A nanobody against a tautomerase family protein

The target is a tautomerase family protein from Actinomycetota.

Target sequence: MPVIDITLLRGRTPEQIRAIADAVHDALVQEFGVPVEDRFQVIHQCDRHELIYDRTFMGGPRTDGFVMLRVVAGQERPVAVKQAFFKAAVANLGSRAGVEAEDVFVMLDTVSLTDLSVAGGRPFDPPHLRHGGG

Starting nanobody, numbered sequentially along the chain: QVQLVESGGGLVQAGGSLRLSCAASGIIVSEYPNAWYRQDPGKQRALVARIWRGGIAEYDDSVKGRFTISRDNAKNTVHLQMNSLKPEDTAVYYCNADLFSPRGNYWGQGTQVTVSS

Folding the sequences together gives this model.
Amino acid sequence: MPVIDITLLRGRTPEQIRAIADAVHDALVQEFGVPVEDRFQVIHQCDRHELIYDRTFMGGPRTDGFVMLRVVAGQERPVAVKQAFFKAAVANLGSRAGVEAEDVFVMLDTVSLTDLSVAGGRPFDPPHLRHGGG
Amino acid sequence: QVQLVESGGGLVQAGGSLRLSCAASGIIVSEYPNAWYRQDPGKQRALVARIWRGGIAEYDDSVKGRFTISRDNAKNTVHLQMNSLKPEDTAVYYCNADLFSPRGNYWGQGTQVTVSS
Repeated sequence: MPVIDITLLRGRTPEQIRAIADAVHDALVQEFGVPVEDRFQVIHQCDRHELIYDRTFMGGPRTDGFVMLRVVAGQERPVAVKQAFFKAAVANLGSRAGVEAEDVFVMLDTVSLTDLSVAGGRPFDPPHLRHGGG
Repeated sequence: QVQLVESGGGLVQAGGSLRLSCAASGIIVSEYPNAWYRQDPGKQRALVARIWRGGIAEYDDSVKGRFTISRDNAKNTVHLQMNSLKPEDTAVYYCNADLFSPRGNYWGQGTQVTVSS
């Protein structure tokens, strides 16, 4: 169950924000094999002084439509699967939410299962993952 | 009710080939990451190959270039083509469909592969 931080400038409607959040979740479902129901997202709508980004670092030009995704996952995926997720996220954000490809910034961060407690202070120890490694 | 049924195991001499099949009912295989695991006596199951929902395959280093995982969506079946088999490939092989969640993790009963020297 990945957790996603979606960071962007204030100004979009709630409907536009929902389209962005759905586009990103659907990319996880498509490429990472995440169940549709396993969804944890935080949307950070920032004032201009709260989100500072380079307009041309290794891409761009970035616009006020910039969307930064930080995906925290408990299982490492192969490099090719990560790259497929980058492509799917850009495609979904473009077609469903009108986000320009050069405005999409993605960072993946993998944590140990021992770093997780998802409820009640209990360790994250799902029986289903014990057989598959990862 | 979900059921995964493996077939295609057996006895083969070193250098030979086998094709394992995993027929699924109660799920659609293309909606899951699908995998083959092996189990040696007294050990936990170890990943051999996985095909991700988007079609990307990954392999344990020991089988790269020799094994190929694939889906046949029309037959709702996952395959493991095992070429250039070695005695160390001898194990029980299990198919798996797993969304890495309590929602959707299924196993077959296993099929024995025995590679004679």

Every structure and every effect on binding described here is a computed prediction rather than a measurement.

In the first step, the binder's Ser101, in CDR3, goes to Gly. The serine rests against the target's Pro35 and hydrogen bonds to its Asp38. The swap is predicted to be strongly deleterious, and the variant cannot be placed on the target with confidence. Glycine removes the side chain and frees the backbone, and either change could unsettle the loop.

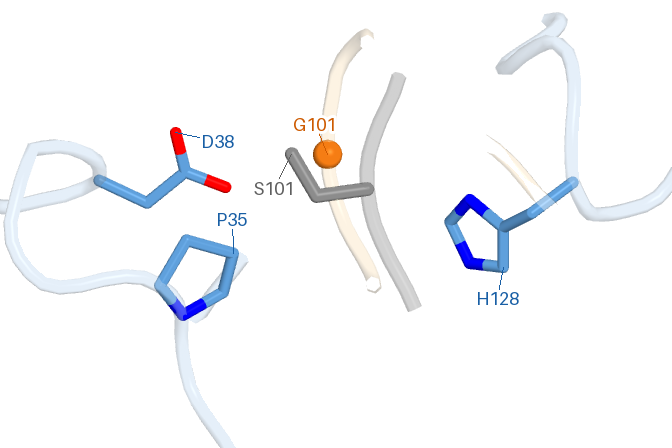
Ser101 to Gly, with the old side chain in gray, the new residue in orange, and the target's Pro35, Asp38 and His128 in blue. Dashes in these pictures mark polar contacts in a single prediction; the text counts only contacts that most of the models share.

Next door, the binder's Pro102 lies against the target's His128, and we change it to Ser. This is predicted to weaken binding, again with no reliable binding geometry. Proline restricts the backbone as well as offering a nonpolar ring, so it may be holding CDR3 in shape.

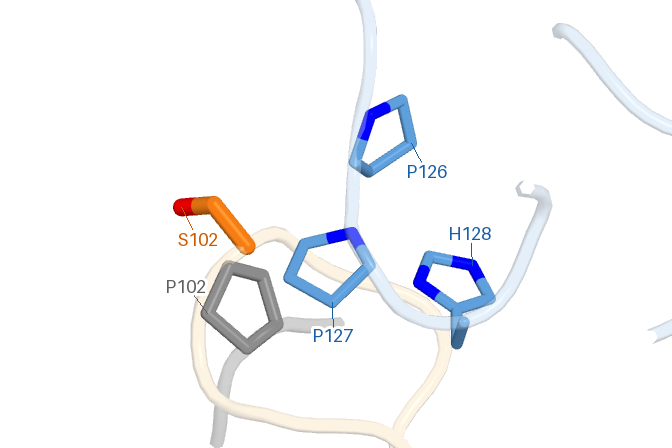
Pro102 to Ser, beside the target's Pro126, Pro127 and His128.

Now we make two binder swaps, Pro33 to Leu in CDR1 and Gly54 to Pro in CDR2. The proline sits on the target's Gly33, while the glycine only grazes the target's Gln30 and Glu31. Predicted binding is much weaker, and the pose is uncertain. Leucine may be too bulky, or proline may distort the CDR2 turn; the pair does not tell us which.

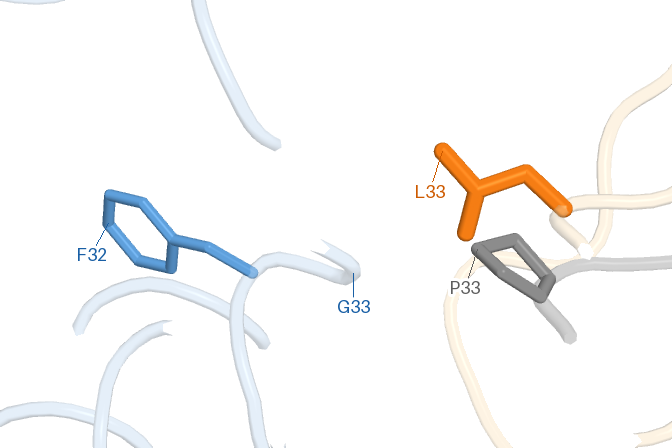
Pro33 to Leu, near the target's Phe32 and Gly33.

We return to the binder's proline on target His128 and try Pro102 to Glu. The change is predicted to be deleterious, and no dependable complex emerges. A small neutral replacement and a longer charged one have both lost ground, which suggests that the proline ring itself matters.

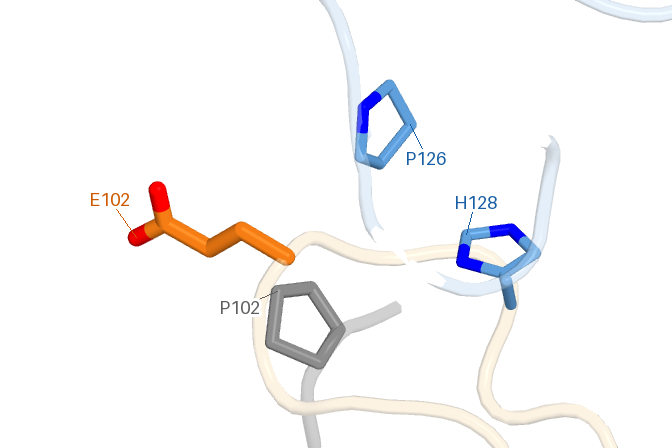
Pro102 to Glu, with the target's Pro126 and His128.

The next step pairs Phe100 to Val with Ser101 to Lys in CDR3. The phenylalanine contacts the target's Gln75 and Leu129, and the serine its Pro35 and Asp38. Together the swaps are predicted to weaken binding greatly, leaving the binder's placement in doubt. Valine offers less surface than an aromatic ring, and lysine needs more room than serine, so either could spoil the fit.

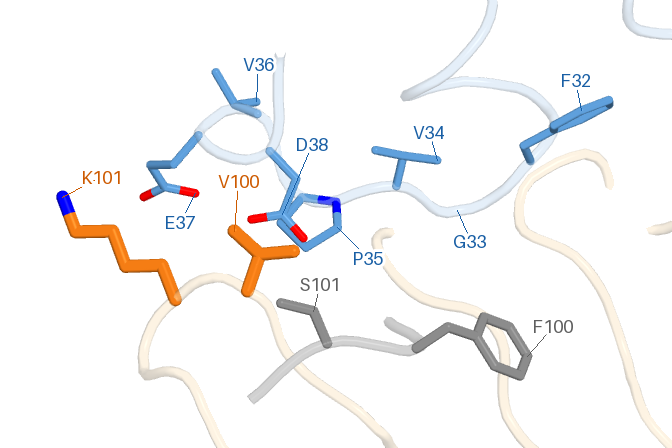
Phe100 to Val and Ser101 to Lys, laid onto the earlier design's pose beside the target's Phe32 through Asp38.

Staying in this loop, we try Ser101 to Ile with Pro102 to His, replacing the side chains that meet the target's Pro35, Asp38 and His128. The prediction is strongly deleterious, with no trustworthy pose. We cannot divide the blame, but a small polar residue followed by a rigid one seems to suit this stretch. The starting design remains the parent sequence.

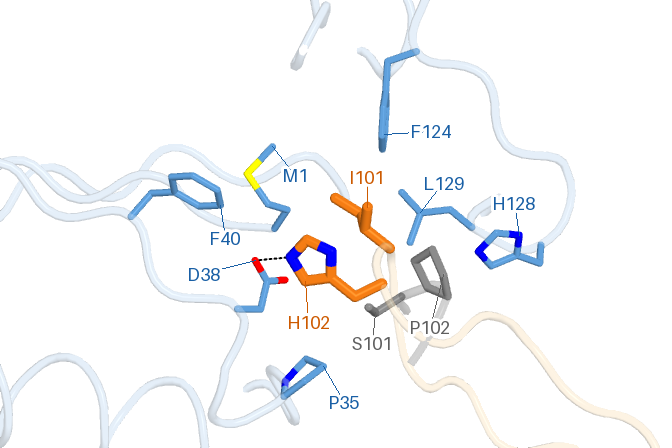
Ser101 to Ile and Pro102 to His, with target residues including Pro35, Asp38, His128 and Leu129.

Now take Pro33 to Val with Gly104 to Tyr. The binder's proline contacts target Gly33, and its glycine, in CDR3, has no lasting contact. This step is predicted to strengthen binding greatly, and it gives us a new parent sequence. Val33 only brushes target Gly33, but Tyr104 lies against the target's Pro35 and Glu37 and hydrogen bonds to the glutamate. The binder's Arg103 leaves Pro35 and gains a salt bridge to Glu37, while Ser101 loses its bond to Asp38. A ring with a polar tip suits a proline beside a carboxylate, making tyrosine a plausible contributor, although the swaps arrive together.

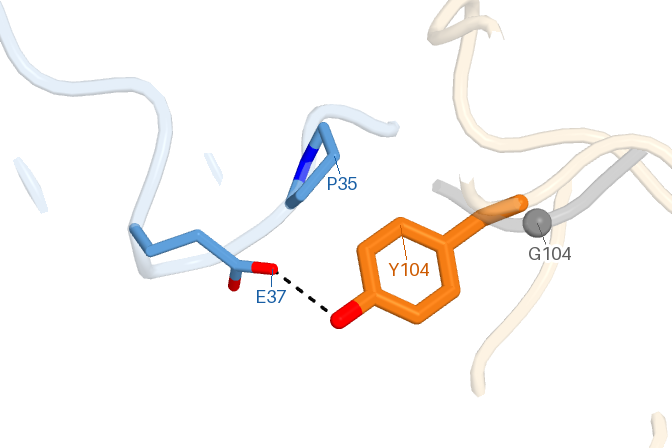
Gly104 to Tyr, beside the target's Pro35 and Glu37.

From this parent sequence, we change Phe100 to Arg and Asn105 to Leu. At this point the phenylalanine rests on the target's Gln75, and the asparagine on its His128. A large weakening of binding is predicted. Arg100 hydrogen bonds to target Gln75 and the backbone of Gly134, but it also brings a positive charge close to target Arg77. Leu105 keeps the histidine contact, and the binder's Leu99 loses touch with target Val34. Charge repulsion may outweigh the new bonds, though the leucine swap could contribute too.

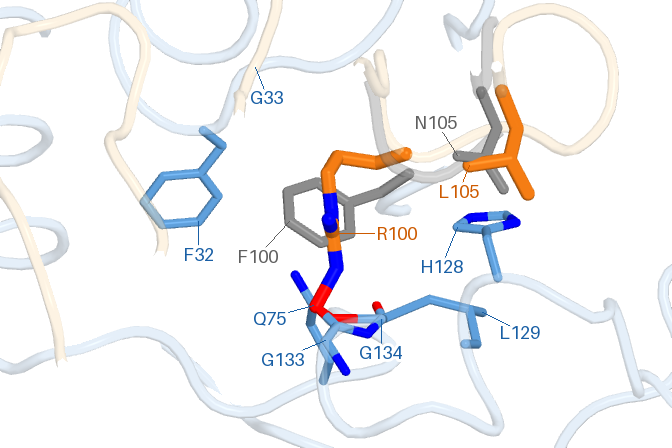
Phe100 to Arg and Asn105 to Leu, with target residues including Gln75, His128 and Gly134.

Next come Val33 to Thr and, in CDR2, Ile56 to Val. The binder's valine skims target Gly33, and its isoleucine sits on the target's helical residues Ala80 and Val81. The pair is predicted to be deleterious. Both new residues keep those contacts, but the binder's Arg53 trades its hydrogen bond to the backbone of target Val29 for contact with Gly33, which Leu99 no longer reaches. The shorter side chain at 56 may fill the hydrophobic patch less well, though it is not tested alone.

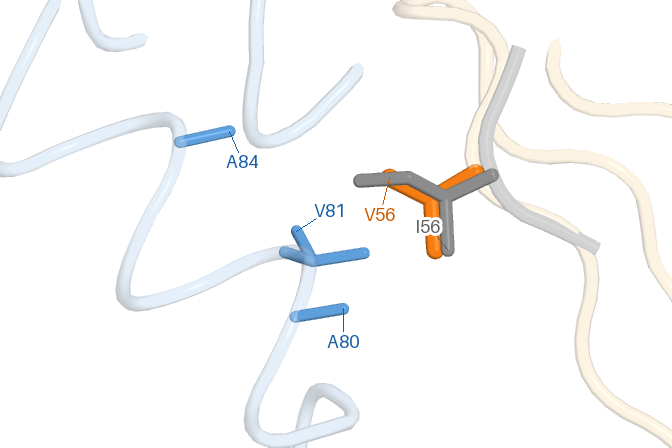
Ile56 to Val, against the target's Ala80, Val81 and Ala84.

In CDR3 we now combine Asp98 to Gln with Tyr104 to Met. The aspartate lightly touches the target's Gly33 and His128, while the tyrosine covers its Pro35 and bonds to Glu37. Binding is predicted to weaken sharply. Gln98 makes no persistent contact, and Met104 keeps only Pro35. The salt bridge from binder Arg103 to Glu37 goes, as does the contact from Leu99 to target Val34. Methionine cannot replace the tyrosine's hydrogen bond, which may explain part of the loss.

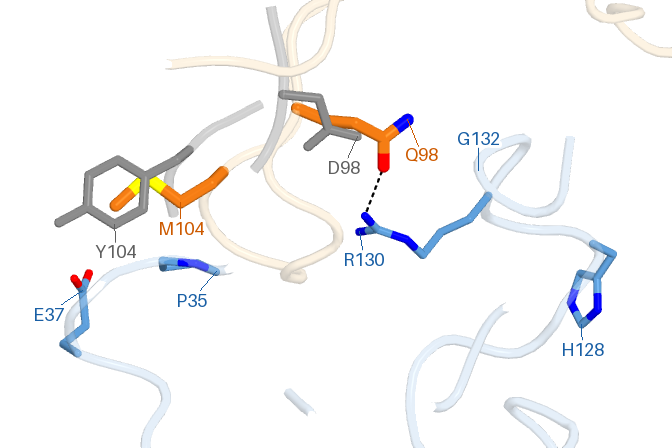
Tyr104 to Met and Asp98 to Gln, with target residues including Pro35, Glu37 and His128.

Here is a single binder swap, Gly54 to Leu, where the glycine just reaches the target's Gln30 and Glu31. It is predicted to be highly deleterious, and the variant has no well-defined position on the target. As with the earlier proline, there may be no room for a side chain, or the turn may need a backbone shape that glycine adopts most easily.

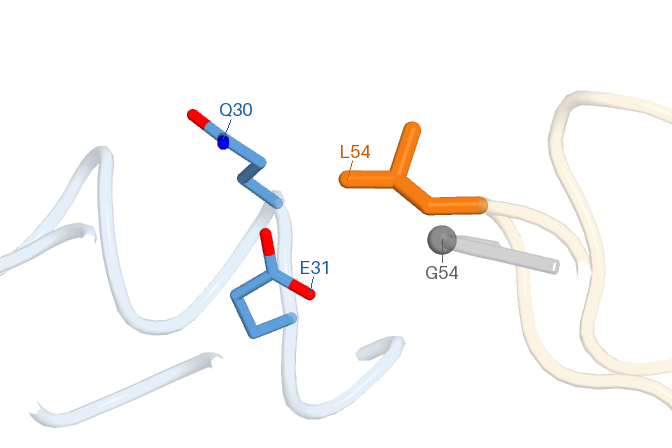
Gly54 to Leu, next to the target's Gln30 and Glu31.

We next try Asn34 to Met with Arg53 to Lys. The binder's asparagine, in CDR1, has no regular contact with the target. Its arginine hydrogen bonds to the backbone of target Val29, and both touches and bonds to Gln30. The step is predicted to be neutral, so the parent sequence stands. Met34 also stays clear of the target, and Lys53 keeps only the Val29 bond. The Gln30 contacts of this side chain appear dispensable, unless the methionine offsets their loss.

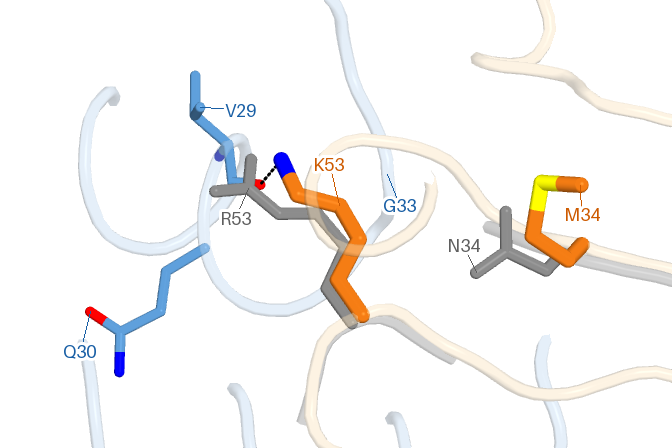
Arg53 to Lys and Asn34 to Met, with the target's Val29, Gln30 and Gly33.

Back in CDR3, Asn105 to Asp alters a binder residue that leans on the target's His128. This is predicted to be beneficial, and Asp105 joins the parent sequence. The same contact remains and no new bond appears, so the contacts do not explain the gain. Perhaps a negative charge is welcome near the target's histidines.

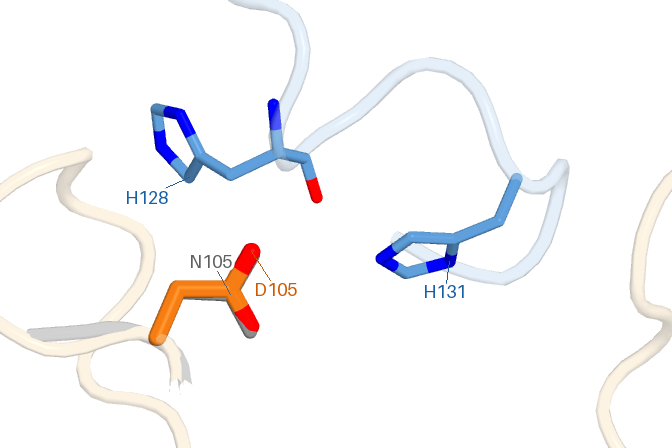
Asn105 to Asp, near the target's His128 and His131.

Now Arg53 to Lys is combined with Ser101 to Gly. The binder's arginine engages target Val29 and Gln30, while its serine touches Pro35 and by now bonds through its backbone to His128. The combination is predicted to weaken binding. Lys53 again holds only the Val29 bond. Gly101 keeps the His128 bond but loses Pro35, and binder Leu99 loses target Val34. Given how each swap fared earlier, the glycine is the likelier cause.

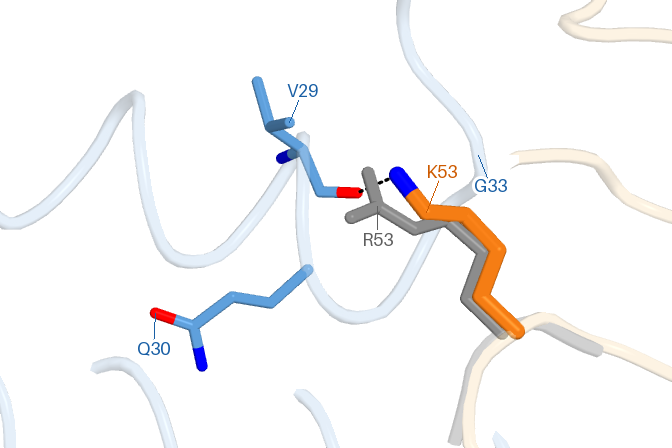
Arg53 to Lys, beside the target's Val29, Gln30 and Gly33.

Consider Ala57 to Leu together with Arg103 to Tyr. The binder's alanine, in CDR2, makes no sustained contact, and its arginine forms the salt bridge with target Glu37. The pair is predicted to strengthen binding, and we carry both swaps forward. Neither new residue touches the target consistently, and the salt bridge is gone, so the contacts offer no explanation. An effect on loop shape is possible, but we cannot assign it to either swap.

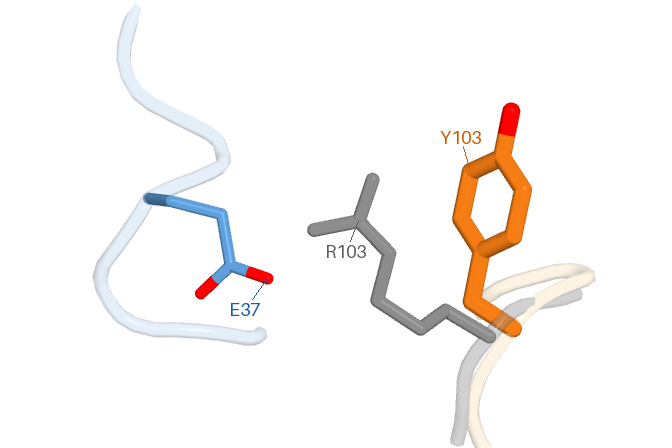
Arg103 to Tyr, with the target's Glu37.

The following step makes Val33 to Tyr and Phe100 to Trp. In the parent sequence the valine grazes target Gly33, and the phenylalanine has only light contact with the target's Phe32, Gly33, Gln75 and Arg77. The result is predicted to be severely deleterious, with no convincing arrangement of the complex. Both side chains grow near the same stretch of target, so crowding is a reasonable guess.

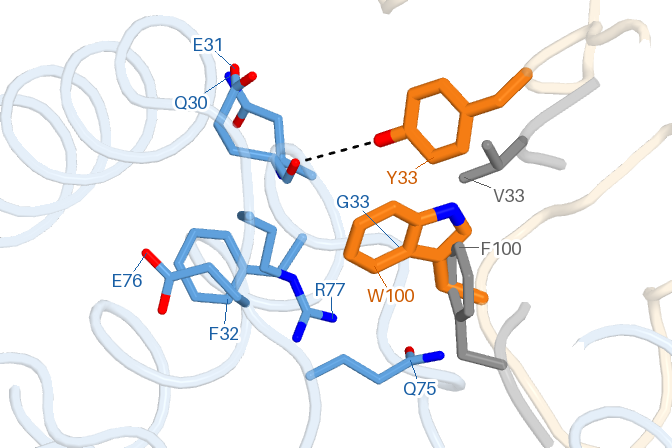
Phe100 to Trp and Val33 to Tyr, with target residues including Phe32, Gly33, Gln75 and Arg77.

At the same binder position, still only skimming target Gly33, we try Val33 to Asn alone. The swap is predicted to be beneficial and enters the parent sequence. Asn33 settles against Gly33 and hydrogen bonds to its backbone. Elsewhere, binder Gly54 forms a backbone-to-backbone hydrogen bond with target Gln30, and Ile56 reaches target Ala84. A glycine leaves its backbone exposed, and asparagine seems to have the reach to bond to it that threonine lacked, without the bulk of leucine or tyrosine.

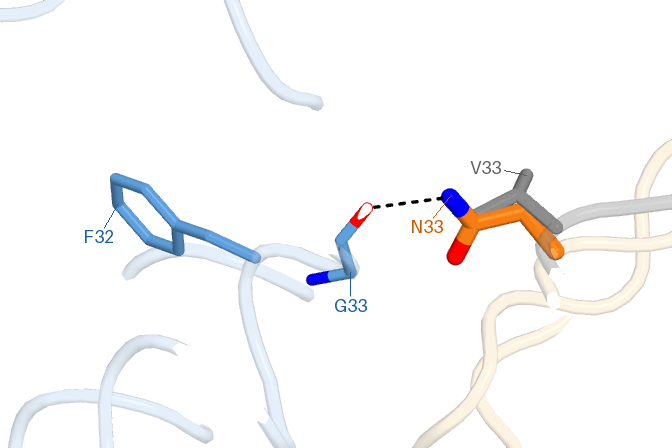
Val33 to Asn, beside the target's Phe32 and Gly33.

Then we make Tyr104 to Gln, replacing the binder ring that lies on the target's Pro35 and Glu37 and bonds to the latter. This is predicted to weaken binding substantially, and we keep the tyrosine. Gln104 scarcely reaches either residue, and a new contact between binder Phe100 and target Gly134 does not compensate. Taken with the methionine variant, this suggests that the site needs both the ring and its hydroxyl.

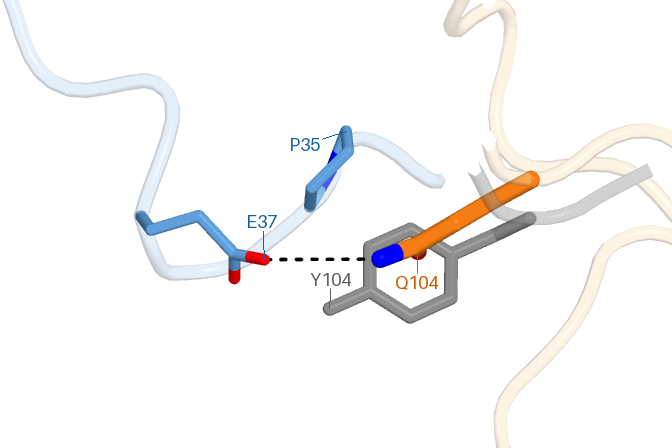
Tyr104 to Gln, with the target's Pro35 and Glu37.

The best design therefore carries Pro33 to Asn, Ala57 to Leu, Arg103 to Tyr, Gly104 to Tyr and Asn105 to Asp. It is predicted to bind much more strongly than the starting nanobody, and its interface is modelled with confidence.

Final sequence: QVQLVESGGGLVQAGGSLRLSCAASGIIVSEYNNAWYRQDPGKQRALVARIWRGGILEYDDSVKGRFTISRDNAKNTVHLQMNSLKPEDTAVYYCNADLFSPYYDYWGQGTQVTVSS

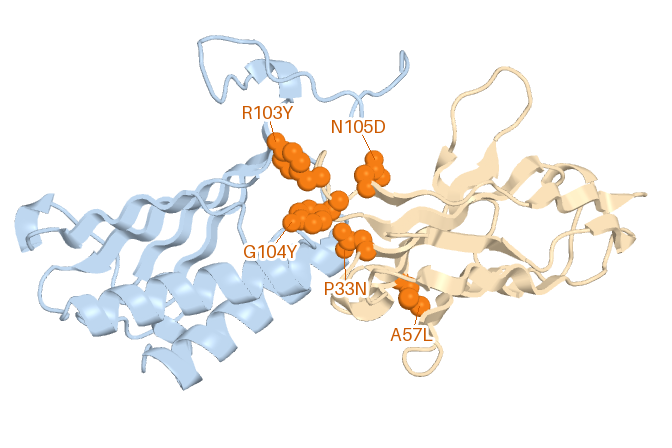
The whole final complex, with the target in pale blue, the binder in pale orange, and the side chains that differ from the start as orange spheres.

So what does this target want from a binder? The predictions favor a tyrosine at binder position 104, covering target Pro35 and bonding to Glu37, and a compact amide at 33 for the backbone of target Gly33. They favor glycine at 54, bonded to the backbone of target Gln30, and small, polar Ser101 followed by rigid Pro102 along the target's Pro35 and His128. Phe100 by target Gln75 and Ile56 on target Ala80, Val81 and Ala84 look worth keeping, though each is changed only in pairs. Aspartate at 105 is favored too, although it makes no clear contact in the final model.

The rest of the interface comes from binder residues that are never varied: Trp52 on the target's Phe32, Arg77, Pro78 and Val81, Glu58 on its Pro78, and Leu99 on its Gly33, Val34 and Pro35. A salt bridge from binder position 103 appears optional. The predictions argue against a side chain at 54, replacing Ser101 or Pro102, or giving up the tyrosine at 104. More tentatively, they discourage extra bulk at 33 and 100 and a positive charge beside the target's Arg77.